Binder design against fatty acid-binding protein homolog 8

How does a small protein hold on to a surface where greasy side chains, charged groups and bare backbone lie side by side? Covering the nonpolar parts releases water, but a polar group that loses its water needs a new partner. That was the problem at this site on fatty acid-binding protein homolog 8 from Caenorhabditis.

The target had this sequence: MVSMKEFIGRWKLVHSENFEEYLKEIGVGLLIRKAASLTSPTLEIKLDGDTWHFNQYSTFKNNKLAFKIREKFVEIAPDERSYNTLVTFENGKFISHQDKIKENHHSSVFTTWLENGKLLQTYQSGSVICRREFVKE

The starting design was an 83-residue minibinder: SERLNEEQFQRIVAAQDALVRGGEKAFEAKVGELSPFEQKVARILGADFKEGFPRIRRFGYSTEEIAYYAKDATEEFIRKNYM

This is the structural model for those sequences.
Amino acid sequence: MVSMKEFIGRWKLVHSENFEEYLKEIGVGLLIRKAASLTSPTLEIKLDGDTWHFNQYSTFKNNKLAFKIREKFVEIAPDERSYNTLVTFENGKFISHQDKIKENHHSSVFTTWLENGKLLQTYQSGSVICRREFVKE
Amino acid sequence: SERLNEEQFQRIVAAQDALVRGGEKAFEAKVGELSPFEQKVARILGADFKEGFPRIRRFGYSTEEIAYYAKDATEEFIRKNYM
């Protein structure tokens, strides 16, 4: 059983699959998709009291996300859109349900877990699934 | 369906480069030199880039970096859809 503390640290992207396709599915334009897909972010995970931080740093864009487990909030995501977001921790995985607020936007589910010393993520919208893998710095 | 040859492709790339470096005025000048079909393709890409350039500039990207990404995106779009 994976302890939540094992997520804490800095994680460097080493593999990405279908990220540009995921961005297209959620309506990100051609130029922005190309620029974003060519970067290699670092994910910083911290816990301060009961507030989790998933901070992403890259040459493209930095994004800071703070949340409490099972507490809904309005997220302004890296795509500059707003979502009703809820993060849970289930079966050793963080699961973020990012629900669209505007009818013409798209909802996503992000899953983050640990496997064989790597941090793995999936980003899903509709039938499109992106997979990313990170290693601890 | 209509296809683009390499020379037409390069003219469309030049229009997008003009948009990055000289804005709408420079873009329209380049587009005015194109055939109707080339203009159609250039305007599809131009609409996306007009929306995207200010957003990517706010993240500190240089004109040269933006021009590089615009050229790469143009090449991918045209080769997939018109070549």

All the structures and binding outcomes here were computed, and none was measured. Each variant was made from the best design so far, which I'll call the reference, and at the outset the binder met the target mainly through its third and fourth helices.

1. The binder bearing Gly52Phe and Ala70Lys was predicted to fall far short of the reference. Gly52 in helix 3 and Ala70 in helix 4 had both grazed the target's Leu31, the glycine also brushing Ile32, and the variant could not be placed reliably. Crowding seemed likely, though the pair did not reveal which change was responsible.

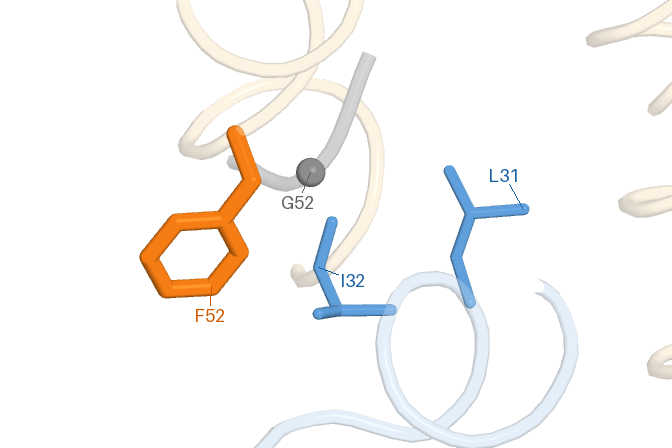
Gly52Phe is laid onto the reference pose near target Leu31 and Ile32, with the old side chain gray, the new one orange and the target's residues blue. Each close-up shows one of several predicted models, with close polar atoms joined by dashes; the text follows the consensus of the predictions, so the two can differ.

2. The Asp48Thr variant seemed, in the prediction, to bind far less strongly than the reference. Asp48, in helix 3, had rested against target Gly29 and Leu30 and hydrogen-bonded to the backbone of Leu30 and Leu31. With threonine, no convincing complex emerged. A carboxylate can accept bonds from neighboring backbone amides, an arrangement that a short, neutral side chain probably could not reproduce.

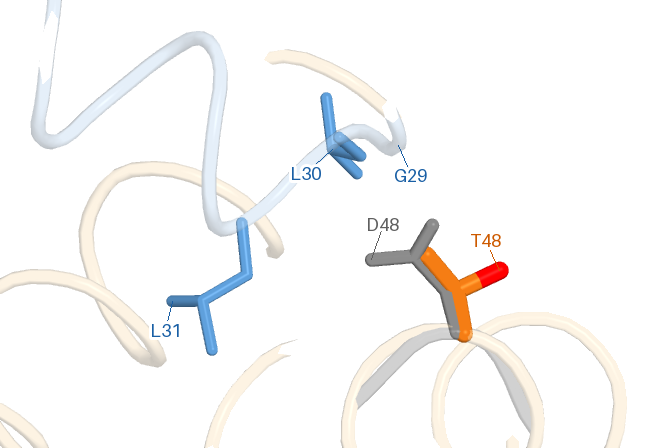
Asp48Thr is laid onto the reference pose beside target Gly29, Leu30 and Leu31.

3. Once Asp48Asn and Ala73Tyr were made, the modelled grip was far looser than the reference's. Ala73, in helix 4, had sat against target Leu30 and Lys34, and the variant found no dependable position. Asparagine removed the charge facing the target's backbone and tyrosine added bulk, and either could have done the damage.

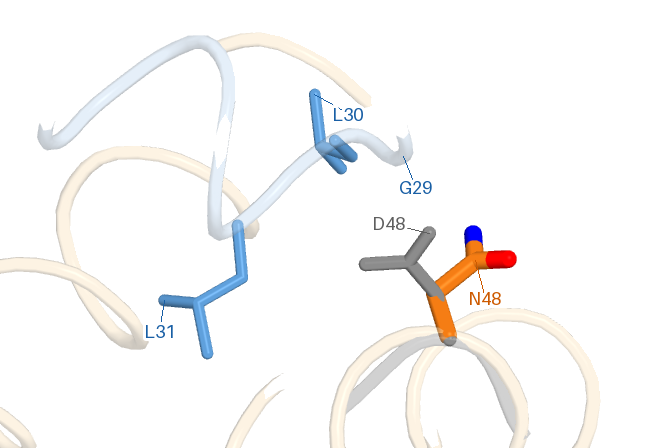
Asp48Asn is overlaid on the reference pose with target Gly29, Leu30 and Leu31.

4. The Tyr61Phe variant was little different from the reference in predicted binding, and was not kept. In the binder's loop, Tyr61 had hydrogen-bonded to the backbone of target Thr59 and Phe60. Phenylalanine gave up those bonds but still leaned on Phe60, suggesting that the hydroxyl added little.

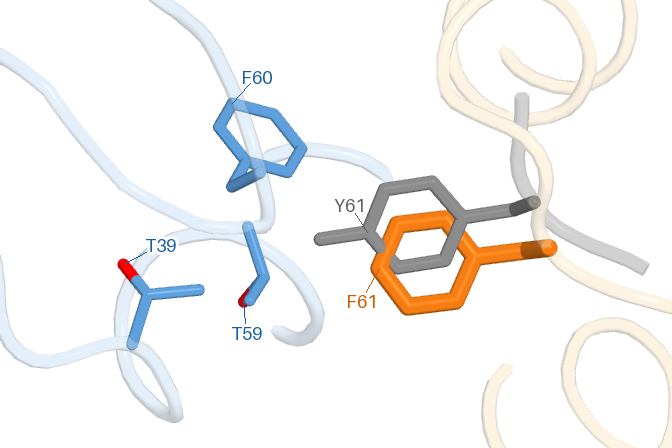
Tyr61Phe is shown with target Thr39, Thr59 and Phe60.

5. When the binder took on Asp48Tyr and Phe59Met, its predicted engagement was severely impaired. Phe59, in helix 3, had lain against target Phe60 and Lys61, but the variant's placement was too uncertain to read contacts from. Losing the aspartate's backbone bonds was a plausible cause, and methionine's own effect remained unknown.

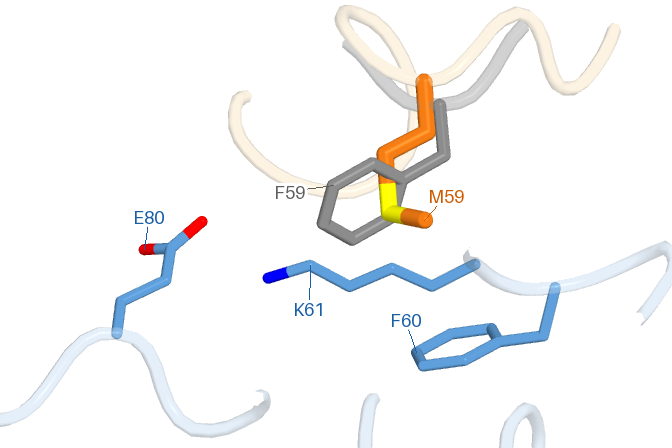
Phe59Met is laid onto the reference pose near target Phe60, Lys61 and Glu80.

6. The binder bearing Phe53Asp was computed to underperform the reference by a wide margin. This helix 3 ring had covered part of target Leu31, and with aspartate no clear binding mode appeared. A charge beside that leucine would presumably shed water and get nothing in return.

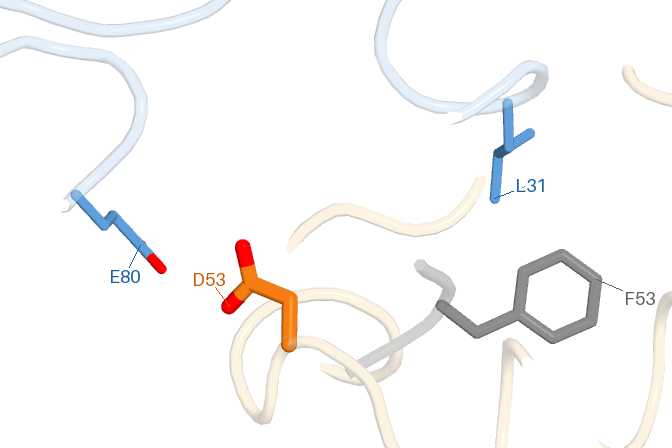
Phe53Asp is overlaid on the reference pose with target Leu31 and Glu80.

7. The Tyr69Asp variant appeared in the modelling to bind much less strongly than the reference. From helix 4, Tyr69 had reached target Ala35 and Leu38, whereas the variant had no trustworthy fit. That nonpolar stretch of target helix was probably a poor home for a carboxylate.

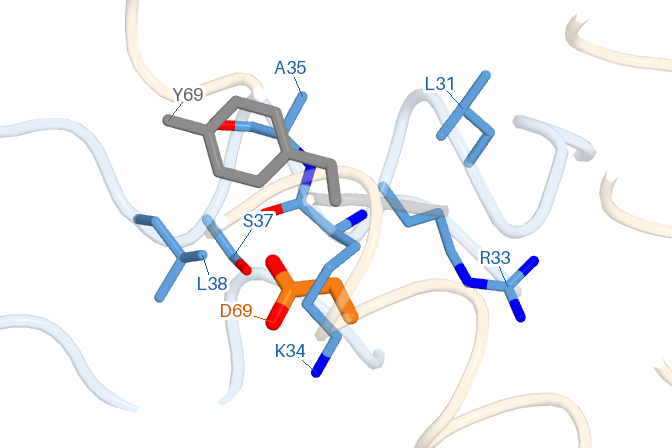
Tyr69Asp is laid onto the reference pose near target Leu31, Lys34, Ala35 and Leu38.

8. With Ile56Leu made, the binder was expected to grip far more tightly than the reference. Ile56, in helix 3, had only skimmed target Leu31, Ile32, Ala35 and Phe60, while leucine settled against Leu31 and Ile32. Moving the branch one carbon outward apparently improved the fit, and leucine also suits a helix better. Although the binder's Tyr61 lost its bond to the backbone of target Phe60, this variant became the reference.

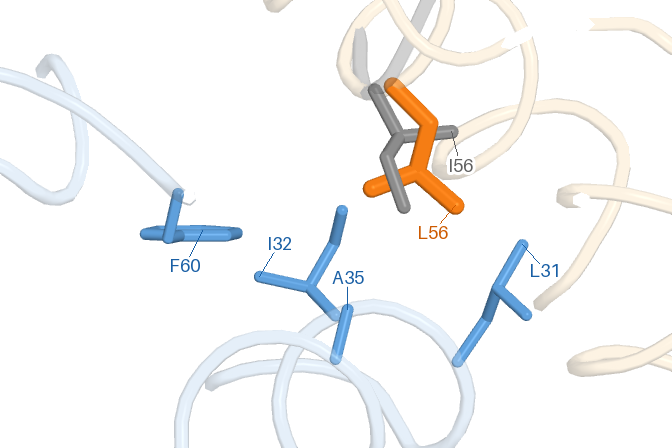
Ile56Leu is shown among target Leu31, Ile32, Ala35 and Phe60.

9. The Asp48Tyr variant was predicted to be a far weaker binder than the new reference. The aspartate's bonds to the backbone of target Leu30 and Leu31 gave way to a complex with no reliable geometry. Tyrosine was thus harmful even without Phe59Met, probably because a bulky, neutral ring could not replace a compact carboxylate.

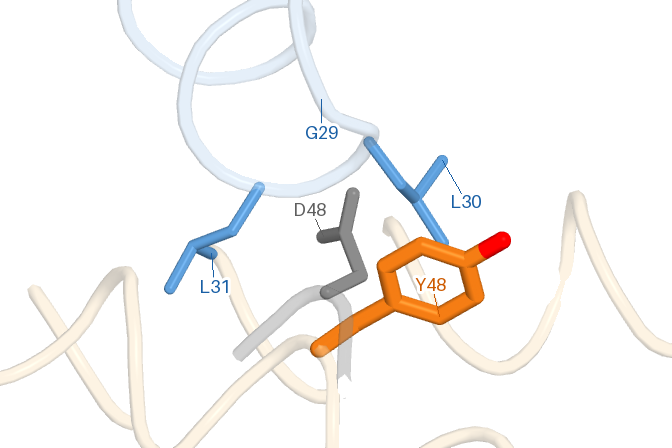
Asp48Tyr is shown beside target Gly29, Leu30 and Leu31.

10. When the binder took on Gly52Val and Ala73Glu, its computed engagement dropped sharply. Gly52 had lain near target Leu31 and Ile32, and Ala73 against Leu30, but the variant could not be positioned with confidence. Valine might have crowded the interface, glutamate might have pressed a charge against leucine, or both.

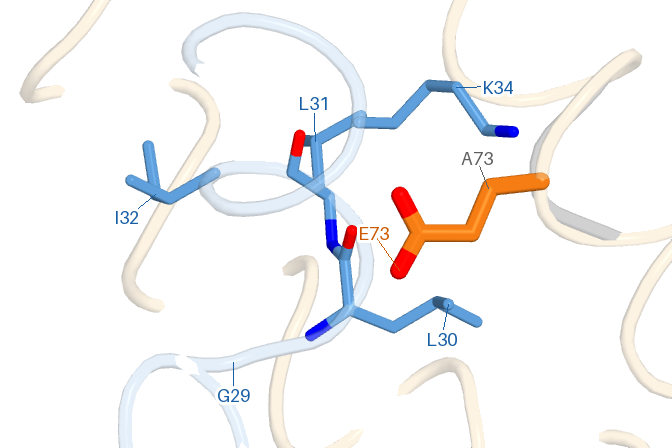
Ala73Glu is overlaid on the reference pose near target Leu30, Leu31 and Lys34.

11. The binder bearing Arg55Phe underperformed the reference in the prediction. Arg55, in helix 3, had touched target Ile32 and formed a salt bridge with Glu80. Phenylalanine contacted both, along with Phe60, but could not form the bridge. The binder's Leu56 also lost target Ile32, and its Phe59 lost target Phe60, so the ring seemed to cost both a charge pair and its neighbors' packing.

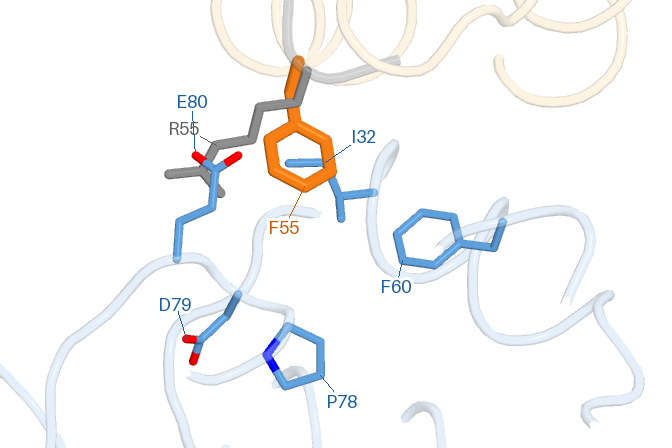
Arg55Phe is shown with target Ile32, Phe60, Asp79 and Glu80.

12. The variant with Tyr69Phe and Phe77Tyr seemed, as modelled, to bind about as strongly as the reference, which stayed in place. In helix 4, Phe69 touched target Ala35 as well as the Leu38 that tyrosine had reached, and Tyr77 kept the old contact with target Leu30. The rings appeared to do similar work with or without a hydroxyl.

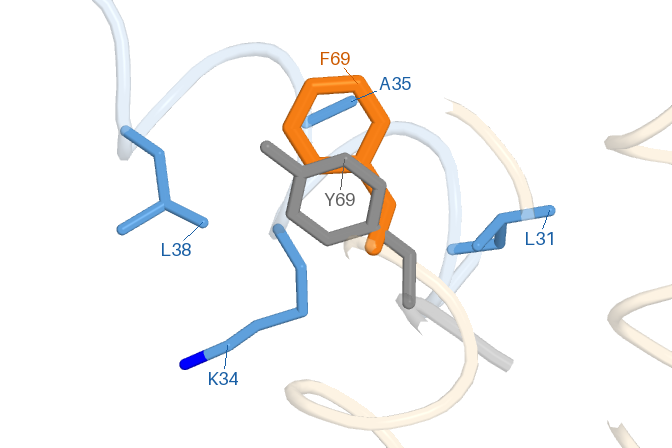
Tyr69Phe is shown with target Leu31, Lys34, Ala35 and Leu38.

13. Once Gly52Ile was made, the predicted grip was far looser than the reference's. Glycine had just brushed target Leu31 and Ile32, and isoleucine left no credible arrangement. This time the position changed alone, which strengthened the inference that helix 3 passed too close to the target there to admit a bulky side chain.

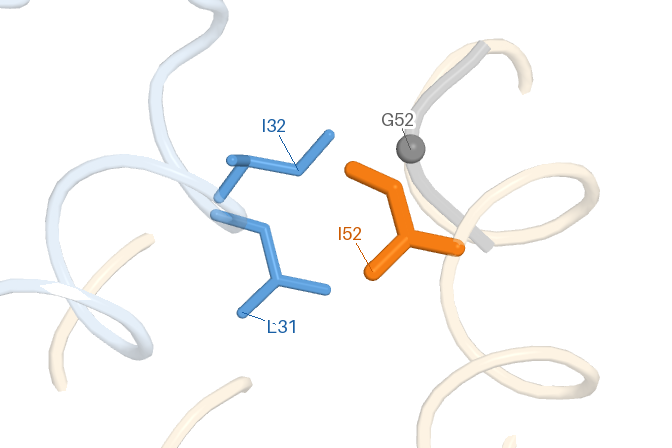
Gly52Ile is shown beside target Leu31 and Ile32.

14. The variant with Asp72Val and Glu76Asp was a stronger predicted binder than the reference, and replaced it. Both helix 4 acids had formed salt bridges with target Lys34. Now Val72 lay against that lysine, while Asp76 both touched it and bridged to it, still near the like charge of target Glu20. The binder's Phe59 also gained contact with target Glu80. Perhaps packing along the lysine was worth more than a second acid, but neither change was tested alone.

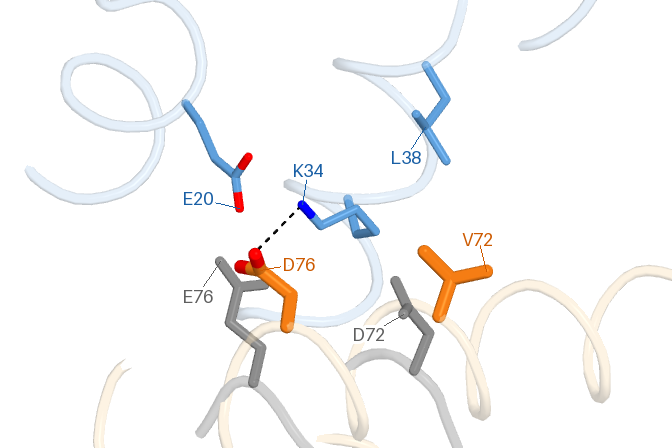
Glu76Asp and Asp72Val are shown with target Glu20, Lys34 and Leu38.

15. When the binder took on Phe53Ile, its modelled engagement was enhanced, and the change was carried forward. Isoleucine only grazed target Leu31, where the ring had rested, so its own contacts did not explain the gain. The binder's Leu56 now reached target Ala35, hinting that a smaller nonpolar neighbor let it seat better.

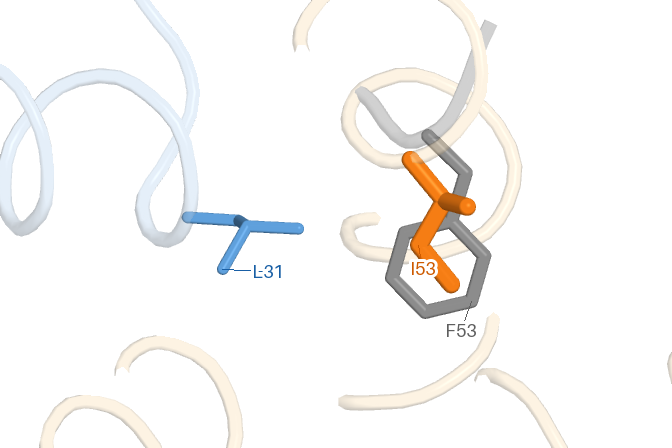
Phe53Ile is shown beside target Leu31.

16. The binder bearing Glu65Arg and Tyr69Thr was predicted to outperform the reference, and both changes were kept. In helix 4, Glu65 had lacked any lasting contact, whereas arginine lay against target Thr59 and hydrogen-bonded to its backbone and side chain. Thr69 touched target Leu31, Lys34 and Ala35, where tyrosine had touched Ala35 and Leu38. The binder's Tyr61 gained target Ala35 but lost its backbone bonds to Thr59 and Phe60, the latter having returned in the meantime. Arginine's reach and threonine's compactness might each have helped.

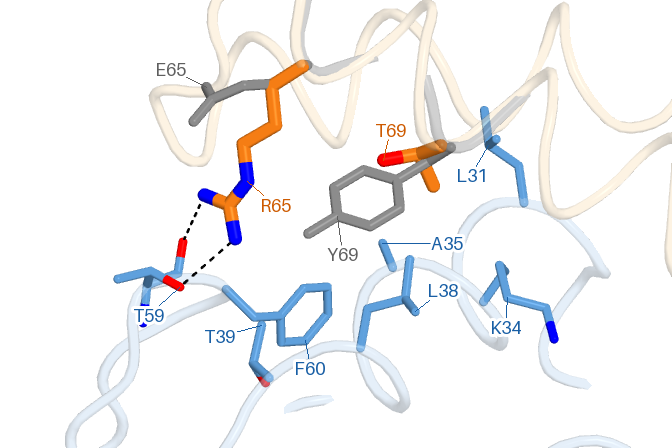
Tyr69Thr and Glu65Arg are shown with target Leu31, Lys34, Ala35, Leu38 and Thr59.

17. The Ala70Gln variant seemed by computation to bind about as strongly as the reference, and was not adopted. Glutamine made fuller contact with target Leu31 than alanine had. The position evidently had room for a longer side chain, but the added contact brought no clear benefit.

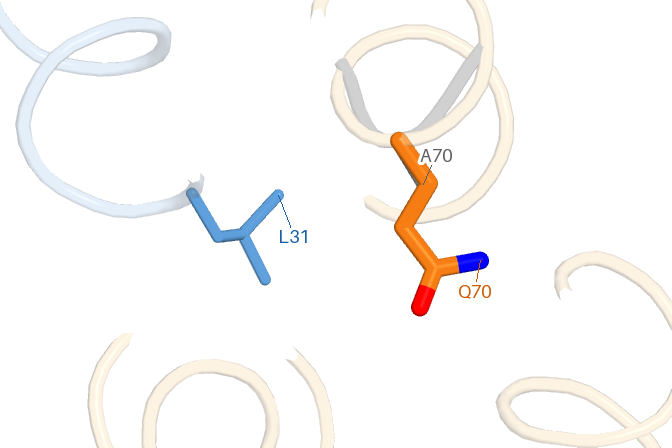
Ala70Gln is shown beside target Leu31.

The best design overall was variant 16, which carried Phe53Ile, Ile56Leu, Glu65Arg, Tyr69Thr, Asp72Val and Glu76Asp. Its interface was modelled with confidence, and it was predicted to bind far better than the start.

Its sequence was: SERLNEEQFQRIVAAQDALVRGGEKAFEAKVGELSPFEQKVARILGADFKEGIPRLRRFGYSTERIAYTAKVATEDFIRKNYM

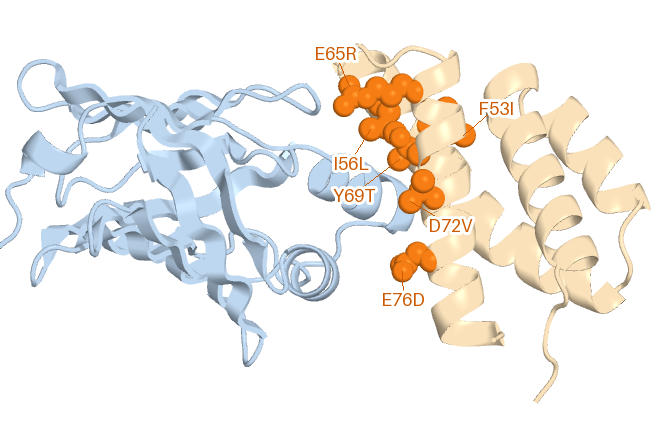
The final complex is shown with the target pale blue, the binder pale orange and the side chains that differ from the start as orange spheres.

So what did this target want? The predictions favored a close nonpolar fit around its Leu30, Leu31, Ile32 and Ala35, with the binder's Asp48 bonded to the adjoining backbone. On the binder, that meant leucine at 56, isoleucine at 53 and glycine at 52, with rings at 49 and 77 covering the target's leucines and rings at 59 and 61 against its Phe60.

Around that core, the predictions favored the binder's Arg55 facing target Glu80, the pair Val72 and Asp76 at target Lys34, and Arg65 at target Thr59 together with a compact Thr69. They went against replacing the binder's Asp48, adding bulk at 52, trading Arg55 for a ring, or putting an acid at 53 or 69, where it would face nonpolar surface.